Q: How can a small helical binder cover a site where greasy side chains lie among charged ones? The target is the bacterial UPF0225 protein CMO55_23845.

Target sequence: MSEIVCPCQSGKTYSLCCQPFHLAKAKPETAEQLMRSRYSAFALRLVDFLVTTTHPNSRSPRLKRDLEASIDETTWIGLEILKTSGGGSGDKTGKVEFVAKYRFGKDPKVLELHEHSRFRRFKGNWLYLDGKG

Starting minibinder: NKDIELFKRVFKEFQRTLRLLEEKEKRTGKKFANLGFLTQPREIEFKQLEKENASLEKLREFSESSIKYIKRLKEKLKE

Folding the sequences together gives this model.
């Protein structure tokens, strides 16, 4: 498990990339690190991580239930970061544009999702705010 | 065919529900987090199944699962 390639496509192993964030042994220092860790959480179906890293301003009361009901419908198989704006270690806001590749249900066809995600610090921590396609 | 008509009705209701969620976001100033990851794969699948003239079985199965999915989305309108 710890020797697997990180789902986020950074080229690093999971244990050296997103796993420390998922185990709460480290905190993302940049919006991109958070974004990659959340993508890996979707791929690995780590619902609690997705809930706790969602900014309170956009966290619906049913978020955990909604994620649990849907997270198995997609198989996430690729990620490409297209652009980042802000989101550095000294910034308070950041944006990440990416393309994620996935399969839906049992269909072997590979599909793509394009999103512009916004990130904001909350009490010092990078959190996900929202996304647009 | 009943399966095709059901698929069309369900797709239309899905699109309507997404528009209502977007309108609620604009009205309240509060975004629904993860909405893209939760909804875009299903929206794209609707469009793909329509485009490829998918089998009646695929249309029925997807329509039935989508009815349950839309019910959950509509709960967000009440939040």
């Amino acid at each position: 498990m710890s020797e697997i390639v990180c789902p986020c496509q950074s080229g690093k192993t999971y244990s050296l990339c997103c796993q420390p964030f998922h185990l709460a042994k480290a905190k993302p220092e940049t919006a991109e690190q958070l974004m990659r860790s959340r993508y890996s959480a979707f791929a690995l179906r780590l619902v609690d991580f997705l809930v706790t890293t969602t900014h309170p301003n956009s966290r619906s009361p049913r978020l955990k239930r909604d994620l649990e009901a849907s997270i198995d419908e997609t198989t996430w198989i690729g990620l490409e970061i297209l652009k980042t704006s802000g989101g550095g270690s000294g910034d308070k806001t950041g944006k990440v544009e990416f393309v994620a590749k996935y399969r839906f249900g049992k269909d072997p066809k590979v599909l793509e999702l394009h999103e512009h995600s916004r990130f904001r610090r909350f009490k010092g921590n990078w959190l996900y705010l929202d996304g647009k396609g | 065919n009943k399966d095709i008509e059901l698929f069309k009705r369900v797709f239309k209701e899905f699109q309507r529900t997404l528009r209502l969620l977007e309108e609620k976001e604009k009205r309240t100033g509060k975004k629904f987090a993860n909405l893209g990851f939760l909804t875009q794969p299903r929206e794209i699948e609707f469009k793909q199944l329509e485009k490829e003239n998918a089998s009646l079985e695929k249309l029925r199965e997807f329509s039935e699962s989508s009815i349950k999915y839309i019910k959950r989305l509509k709960e967000k309108l009440k939040e």

A: It has to bury nonpolar surface while leaving charges with water or a partner. All structures and binding changes here are computed predictions, not laboratory measurements.

Q: The first candidate has the binder mutations Lys30Val, Asn34Thr, Leu38Glu and Arg72Asn. In the loop, Lys30 has no steady partner, while Asn34 hydrogen-bonds to target Arg38 and Thr54. Leu38 in helix 2 meets target Leu67, and Arg72 in helix 3 meets Ala69. What happens?

A: Predicted affinity is essentially unchanged, so the start remains the reference, the best design so far. Glu38 gains a hydrogen bond to target Ser70, perhaps offsetting those lost at position 34.

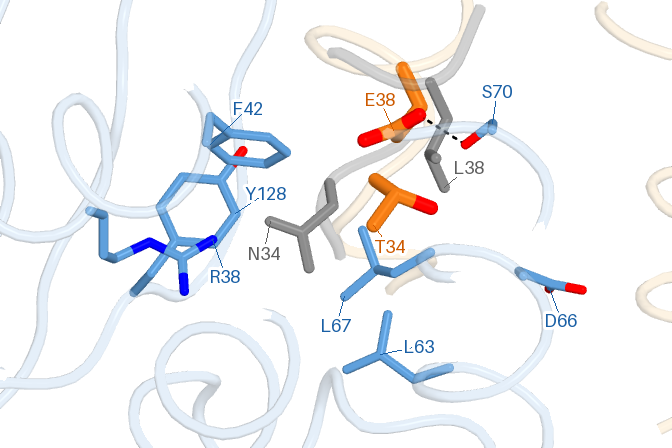
Asn34Thr and Leu38Glu near target Arg38, Leu67 and Ser70, with old side chains gray, new ones orange and target residues blue. Only one of the repeated predictions is pictured each time, with dashes for its possible hydrogen bonds; a bond that most other predictions lack is treated as absent in the text.

Q: What about Gln40Met and Glu45Pro in helix 2, where the old residues touch target Leu113 and Phe104, respectively?

A: The modelled interface deteriorates sharply, leaving no reliable placement for the binder. Proline may disrupt the helix, though its effect cannot be separated from methionine's.

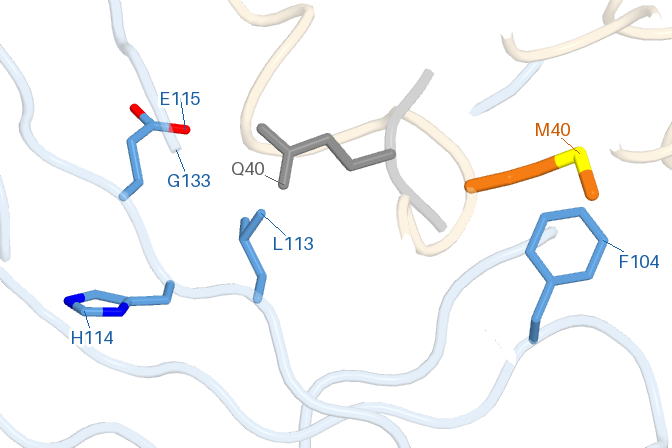
Gln40Met near target Leu113 and Glu115.

Q: Next come Phe37Arg and Tyr69Phe. Phe37 in helix 2 lies against target Phe42, Trp76, Phe98 and Glu115, while Tyr69 in helix 3 grazes Ser70 and Glu73.

A: Predicted affinity rises greatly, and this becomes the reference. Arg37 still touches target Phe42 and Trp76, Phe69 grazes Ser70, and binder Lys76 gains a hydrogen bond to target Ser60. These contacts do not readily explain so large a gain.

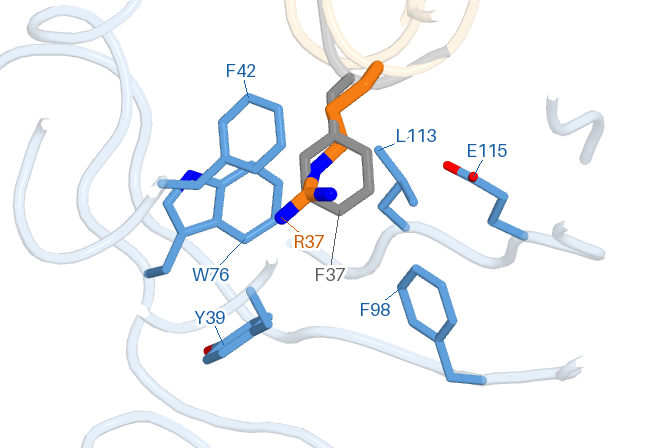
Phe37Arg near target Phe42, Trp76 and Phe98.

Q: And Lys31Asn with Arg42Ala? Loop residue Lys31 touches target Asp130, while Arg42 in helix 2 forms a salt bridge with Glu73 and touches Phe104.

A: This candidate is far less likely to bind, by the model, and has no dependable pose. Alanine cannot keep the salt bridge, which may contribute.

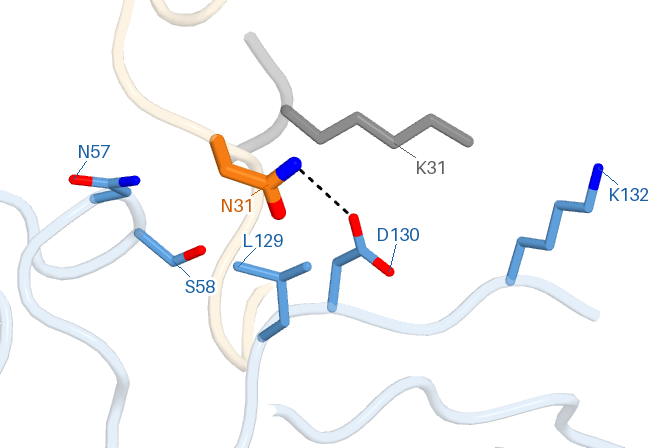
Lys31Asn near target Ser58 and Asp130.

Q: How do Glu52Trp and Arg72Asn fare? Glu52 in helix 2 sits near the like charge of target Asp107, and Arg72 rests against Arg65 and Ala69.

A: The pair is predicted to destabilize the complex strongly. Neither new residue holds a steady contact, so lost packing may outweigh any relief from repulsion.

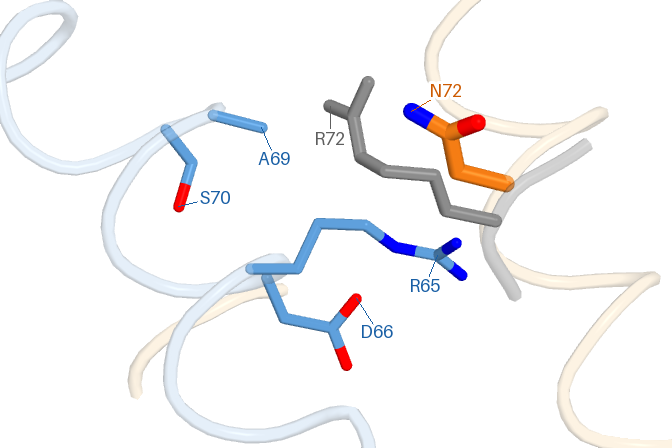
Arg72Asn near target Arg65 and Ala69.

Q: What of Pro41Phe and Ile44Arg in helix 2? Pro41 sits among target Thr74, Tyr102, Phe104 and Leu113, and Ile44 touches Leu111.

A: Predicted affinity falls steeply, and no convincing arrangement emerges. The ring may crowd its neighbors, or arginine may put charge on a nonpolar patch.

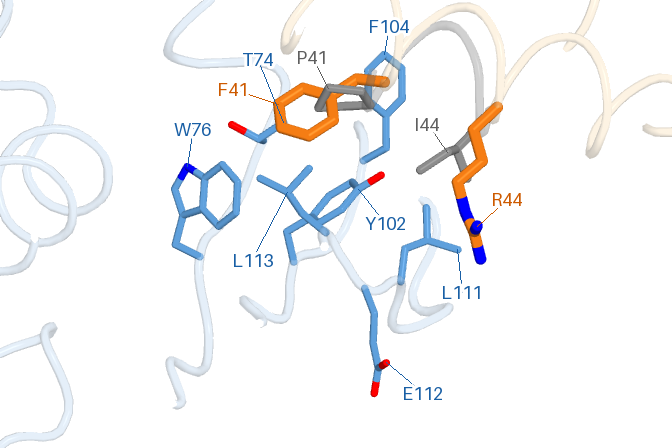
Pro41Phe and Ile44Arg near target Tyr102 and Leu111.

Q: Take Gln40Thr, Arg42Lys, Glu45Trp and Glu79Leu. In that order, the old residues contact target Leu113, Glu73, Phe104 and, from the binder's tail, Pro61.

A: The modelled interface deteriorates greatly, although all those contacts survive and Trp45 also reaches target Asp107 and Leu111. Binder Pro41 loses target Phe104, but the contacts offer no clear cause.

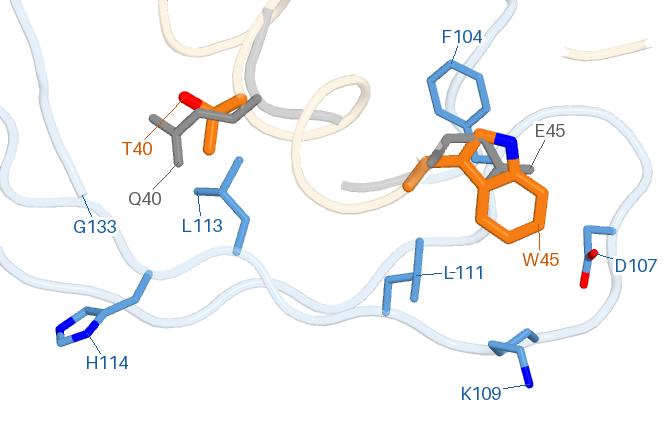
Glu45Trp and Gln40Thr near target Phe104, Asp107 and Leu113.

Q: And Pro41Trp with Arg72Gln, replacing the proline beside target Tyr102 and Phe104 and the arginine on Arg65 and Ala69?

A: Binding is much less likely, by the model, which cannot settle on a placement. Bulk at position 41 is again a suspect, though not isolated.

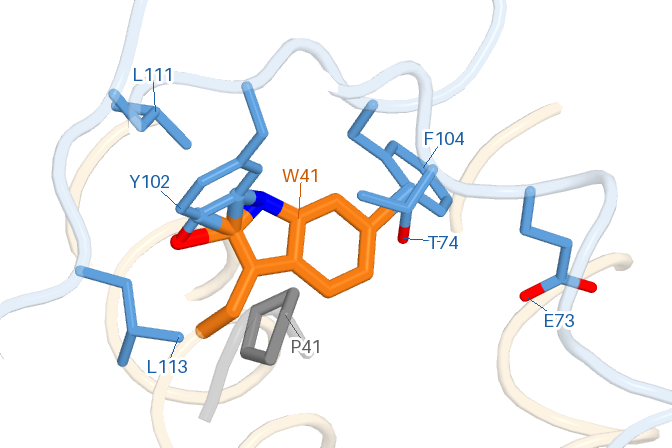
Pro41Trp near target Thr74, Tyr102 and Phe104.

Q: What about Asn34Asp and Glu45Arg? Asn34 hydrogen-bonds to target Arg38 and Thr54, while Glu45 touches Phe104 close to Asp107.

A: Together they are predicted to stabilize the complex greatly, giving a new reference. Arg45 forms a salt bridge with target Asp107 and lies along Phe104 and Leu111, while Asp34 keeps only Leu63. Turning repulsion into attraction plausibly helps, but either mutation could contribute.

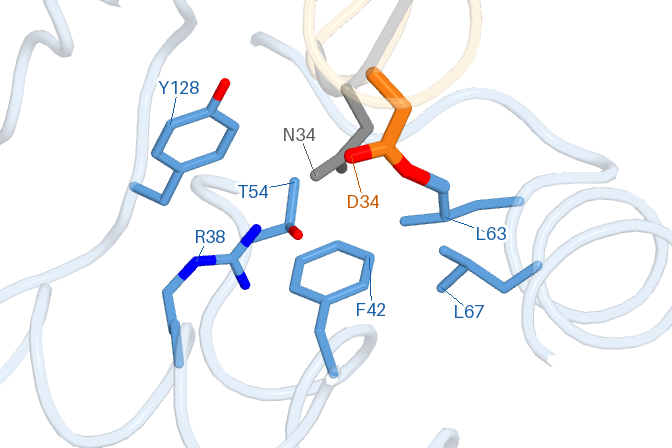
Asn34Asp near target Arg38, Thr54 and Leu63.

Q: Next are Ile44His and Arg72Trp. Ile44 now covers target Leu111 and Leu113, and Arg72 still meets Arg65 and Ala69.

A: Predicted affinity falls sharply. His44 hydrogen-bonds to target Tyr102 and the Glu112 backbone, and Trp72 to Asp66. Such bonds may not repay the loss of nonpolar packing on the leucines.

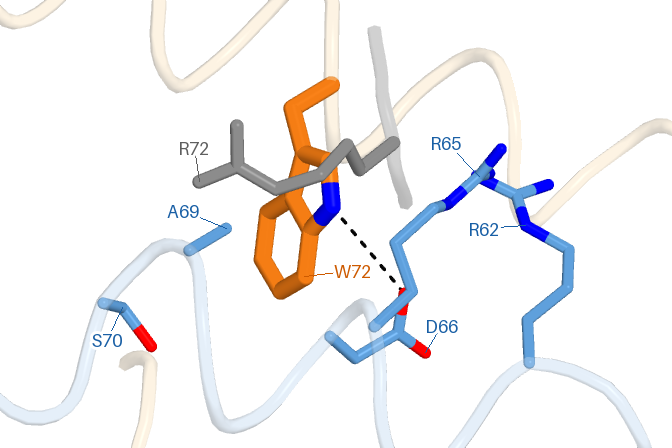
Arg72Trp near target Arg65, Asp66 and Ala69.

Q: How about Asp34Glu, Gln40Ser, Arg42Asn and Arg45Trp? Asp34 touches target Leu63, Gln40 bonds to the Gly133 backbone, and the arginines pair with Glu73 and Asp107.

A: The set is predicted to destabilize the complex severely, with no trustworthy pose. Removing both positive charges is a plausible cause.

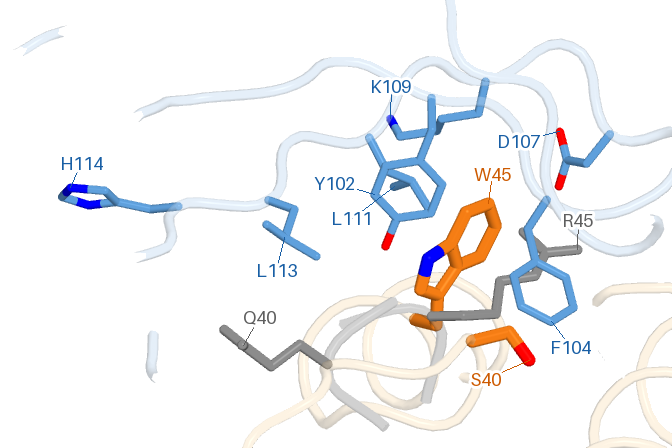
Arg45Trp and Gln40Ser, laid onto the reference pose, near target Asp107 and Leu113.

Q: And Pro41Asp with Glu79Thr? Pro41 now touches target Trp76, Tyr102 and Leu113, while Glu79 touches Pro61 and pairs with Arg62.

A: The modelled interface deteriorates markedly. Asp41 sits against target Thr74, Trp76 and Tyr102, and Thr79 has no steady partner. Burying a charge and losing a salt bridge could both be costly.

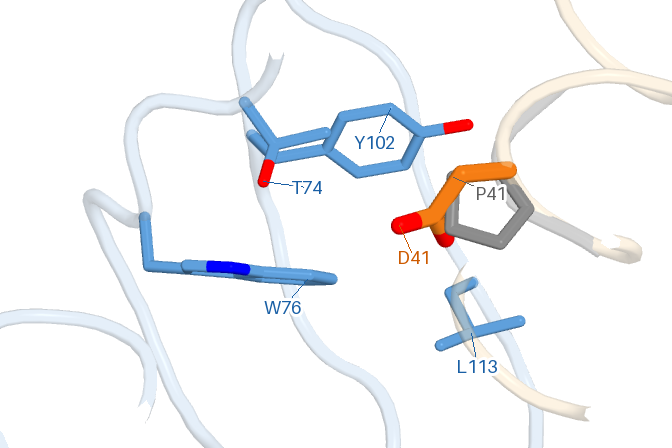
Pro41Asp near target Trp76 and Tyr102.

Q: Consider Phe32Thr, Arg37Tyr, Ile44Asn and Glu52Tyr. Loop residue Phe32 grazes target Ser58, Arg37 meets Phe42 and pairs with Glu115, Ile44 covers Leu111 and Leu113, and Glu52 lies near Asp107.

A: Predicted affinity falls a long way. Thr32 remains peripheral, Tyr37 touches target Phe42, Glu115 and Tyr128, and Tyr52 reaches Lys109. Asn44 trades leucine packing for hydrogen bonds, as histidine does, again suggesting that this position suits a nonpolar residue.

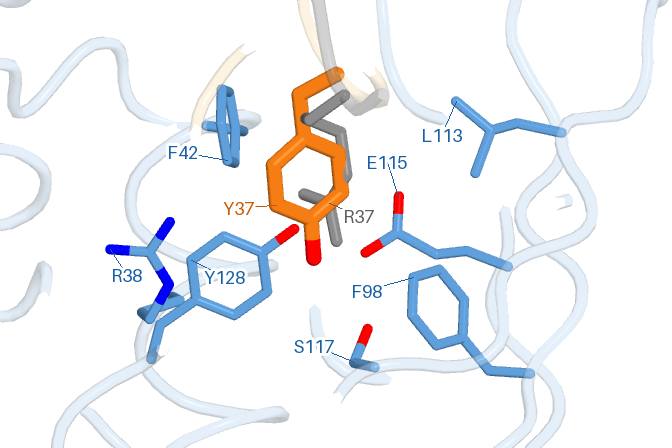
Arg37Tyr near target Phe42, Glu115 and Tyr128.

Q: What of Leu38Phe, Gln48Asn, Phe62Arg and Glu79Pro? Leu38 touches target Asp66 and Leu67, Gln48 in helix 2 meets Lys109 and Leu111, Phe62 in helix 3 meets Phe104, and Glu79 pairs with target Arg62.

A: By the model, this candidate is far less likely to bind, and its position is unresolved. Altered packing or the missing salt bridge could be responsible.

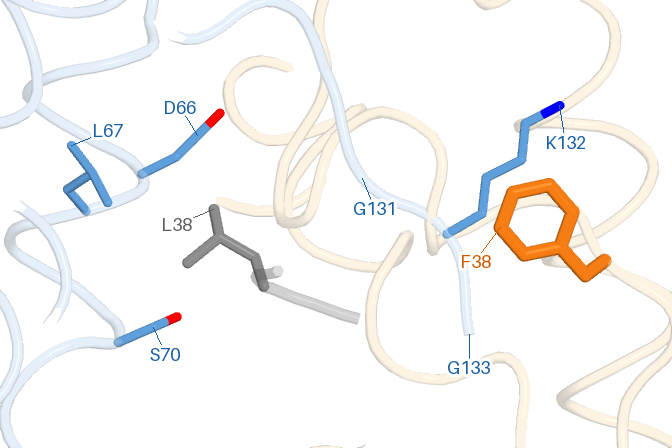
Leu38Phe, laid onto the reference pose, near target Asp66 and Leu67.

Q: Then come Gly36Ser, Arg37Phe, Pro41Ala and Arg72Phe. Gly36 in helix 2 grazes target Gly131, Arg37 meets Phe42 and Glu115, Pro41 touches Trp76, Tyr102 and Leu113, and Arg72 meets Arg65 and Ala69.

A: The modelled interface improves, and all four enter the reference. Ser36 hydrogen-bonds to target Tyr128, and Phe37 nestles among Tyr39, Phe42, Trp76, Phe98 and Leu113. Ala41 keeps target Trp76 and Tyr102, while Phe72 adds Asp66. Aromatic packing may help, but the earlier gain with Phe37Arg cautions against crediting that ring alone.

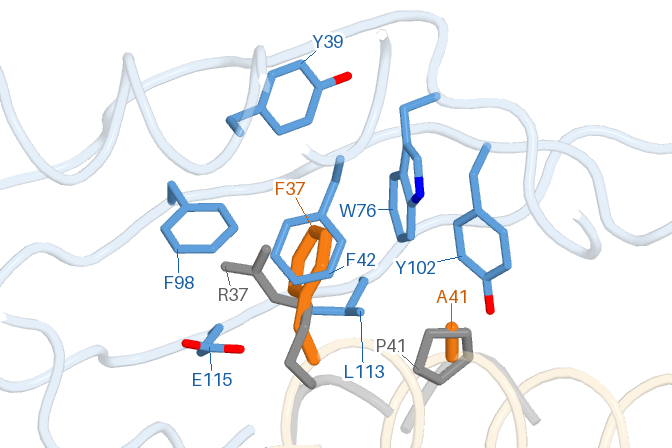
Arg37Phe and Pro41Ala near target Phe42, Trp76 and Tyr102.

Q: And Lys31Tyr with Ala41Met? Lys31 now has a backbone hydrogen bond to target Asn57 and a salt bridge with Asp130, and Ala41 touches Trp76 and Tyr102.

A: They are predicted to destabilize the complex greatly. Tyr31 exchanges those bonds for contact with target Leu129, while Met41 adds Thr74 and Phe104. The lost loop bonds may matter, as may the extra bulk.

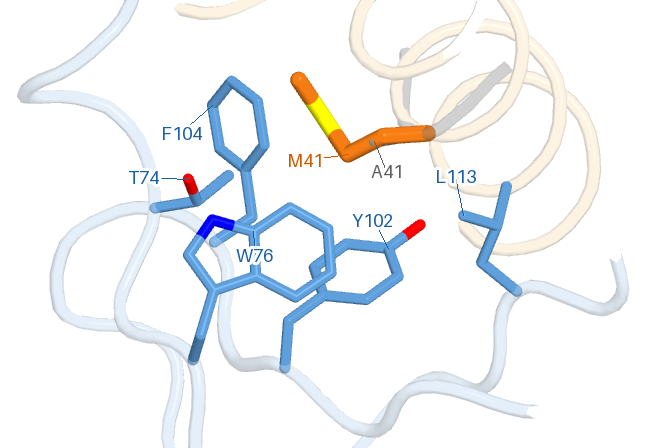
Ala41Met near target Thr74, Trp76 and Phe104.

Q: What about Gln40Asn and Ala41Pro? Gln40 hydrogen-bonds to target Glu115 and the Gly133 backbone, with Ala41 still on Trp76 and Tyr102.

A: Predicted affinity falls. Pro41 keeps alanine's contacts, but Asn40 touches only target Leu113, so it may be too short to reach glutamine's polar partners.

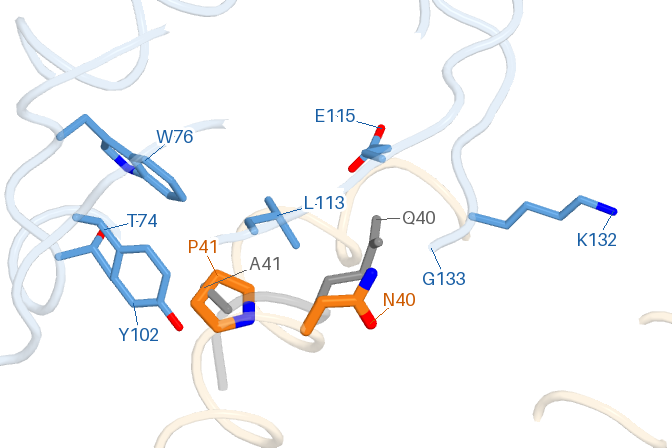
Ala41Pro and Gln40Asn near target Tyr102, Leu113 and Glu115.

Q: How do Lys30Glu, Ser36Lys, Glu75Lys and Glu79Ser fare? Lys30 grazes target Asn57, Ser36 bonds to Tyr128, Glu75 in helix 3 pairs with Arg62 and Arg65, and Glu79 with Arg62.

A: The modelled interface deteriorates. Glu30 and Ser79 lack steady partners, Lys36 touches target Gly131, and Lys75 rests on Arg62. Losing the salt bridges and the serine's hydrogen bond probably contributes.

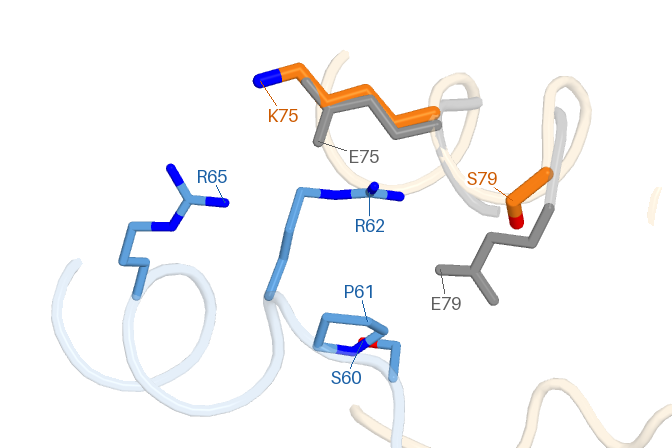
Glu75Lys and Glu79Ser near target Arg62 and Arg65.

Q: Which design is best overall?

A: It is the reference carrying Asn34Asp, Gly36Ser, Pro41Ala, Glu45Arg, Tyr69Phe and Arg72Phe, with Phe37 restored. Its interface is confidently modelled, and its predicted affinity is far above the start's.

Final sequence: NKDIELFKRVFKEFQRTLRLLEEKEKRTGKKFADLSFLTQAREIRFKQLEKENASLEKLREFSESSIKFIKFLKEKLKE

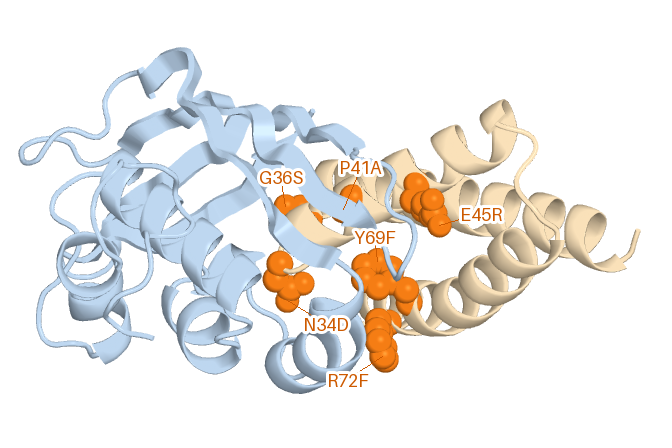
The final complex, with the target pale blue, the binder pale orange and side chains that differ from the start as orange spheres.

Q: So what does this target want from a binder?

A: The predictions favor a nonpolar face on helix 2: a compact residue at 41 against target Trp76 and Tyr102, and isoleucine at 44 over Leu111 and Leu113. Position 37 can meet the target's aromatic cluster with phenylalanine or arginine, depending on context.

Around that core, they favor matched charges: binder Lys31, Arg42 and Arg45 facing target Asp130, Glu73 and Asp107, and binder Glu75 and Glu79 facing target Arg62. Binder Ser36 and Gln40 supply hydrogen bonds, and Phe72 covers a target helix.

Because the mutations come in groups, each preference is an inference. The predictions argue against bulk or charge at 41, polar residues at 44, shorter side chains at 40, and giving up those salt bridges.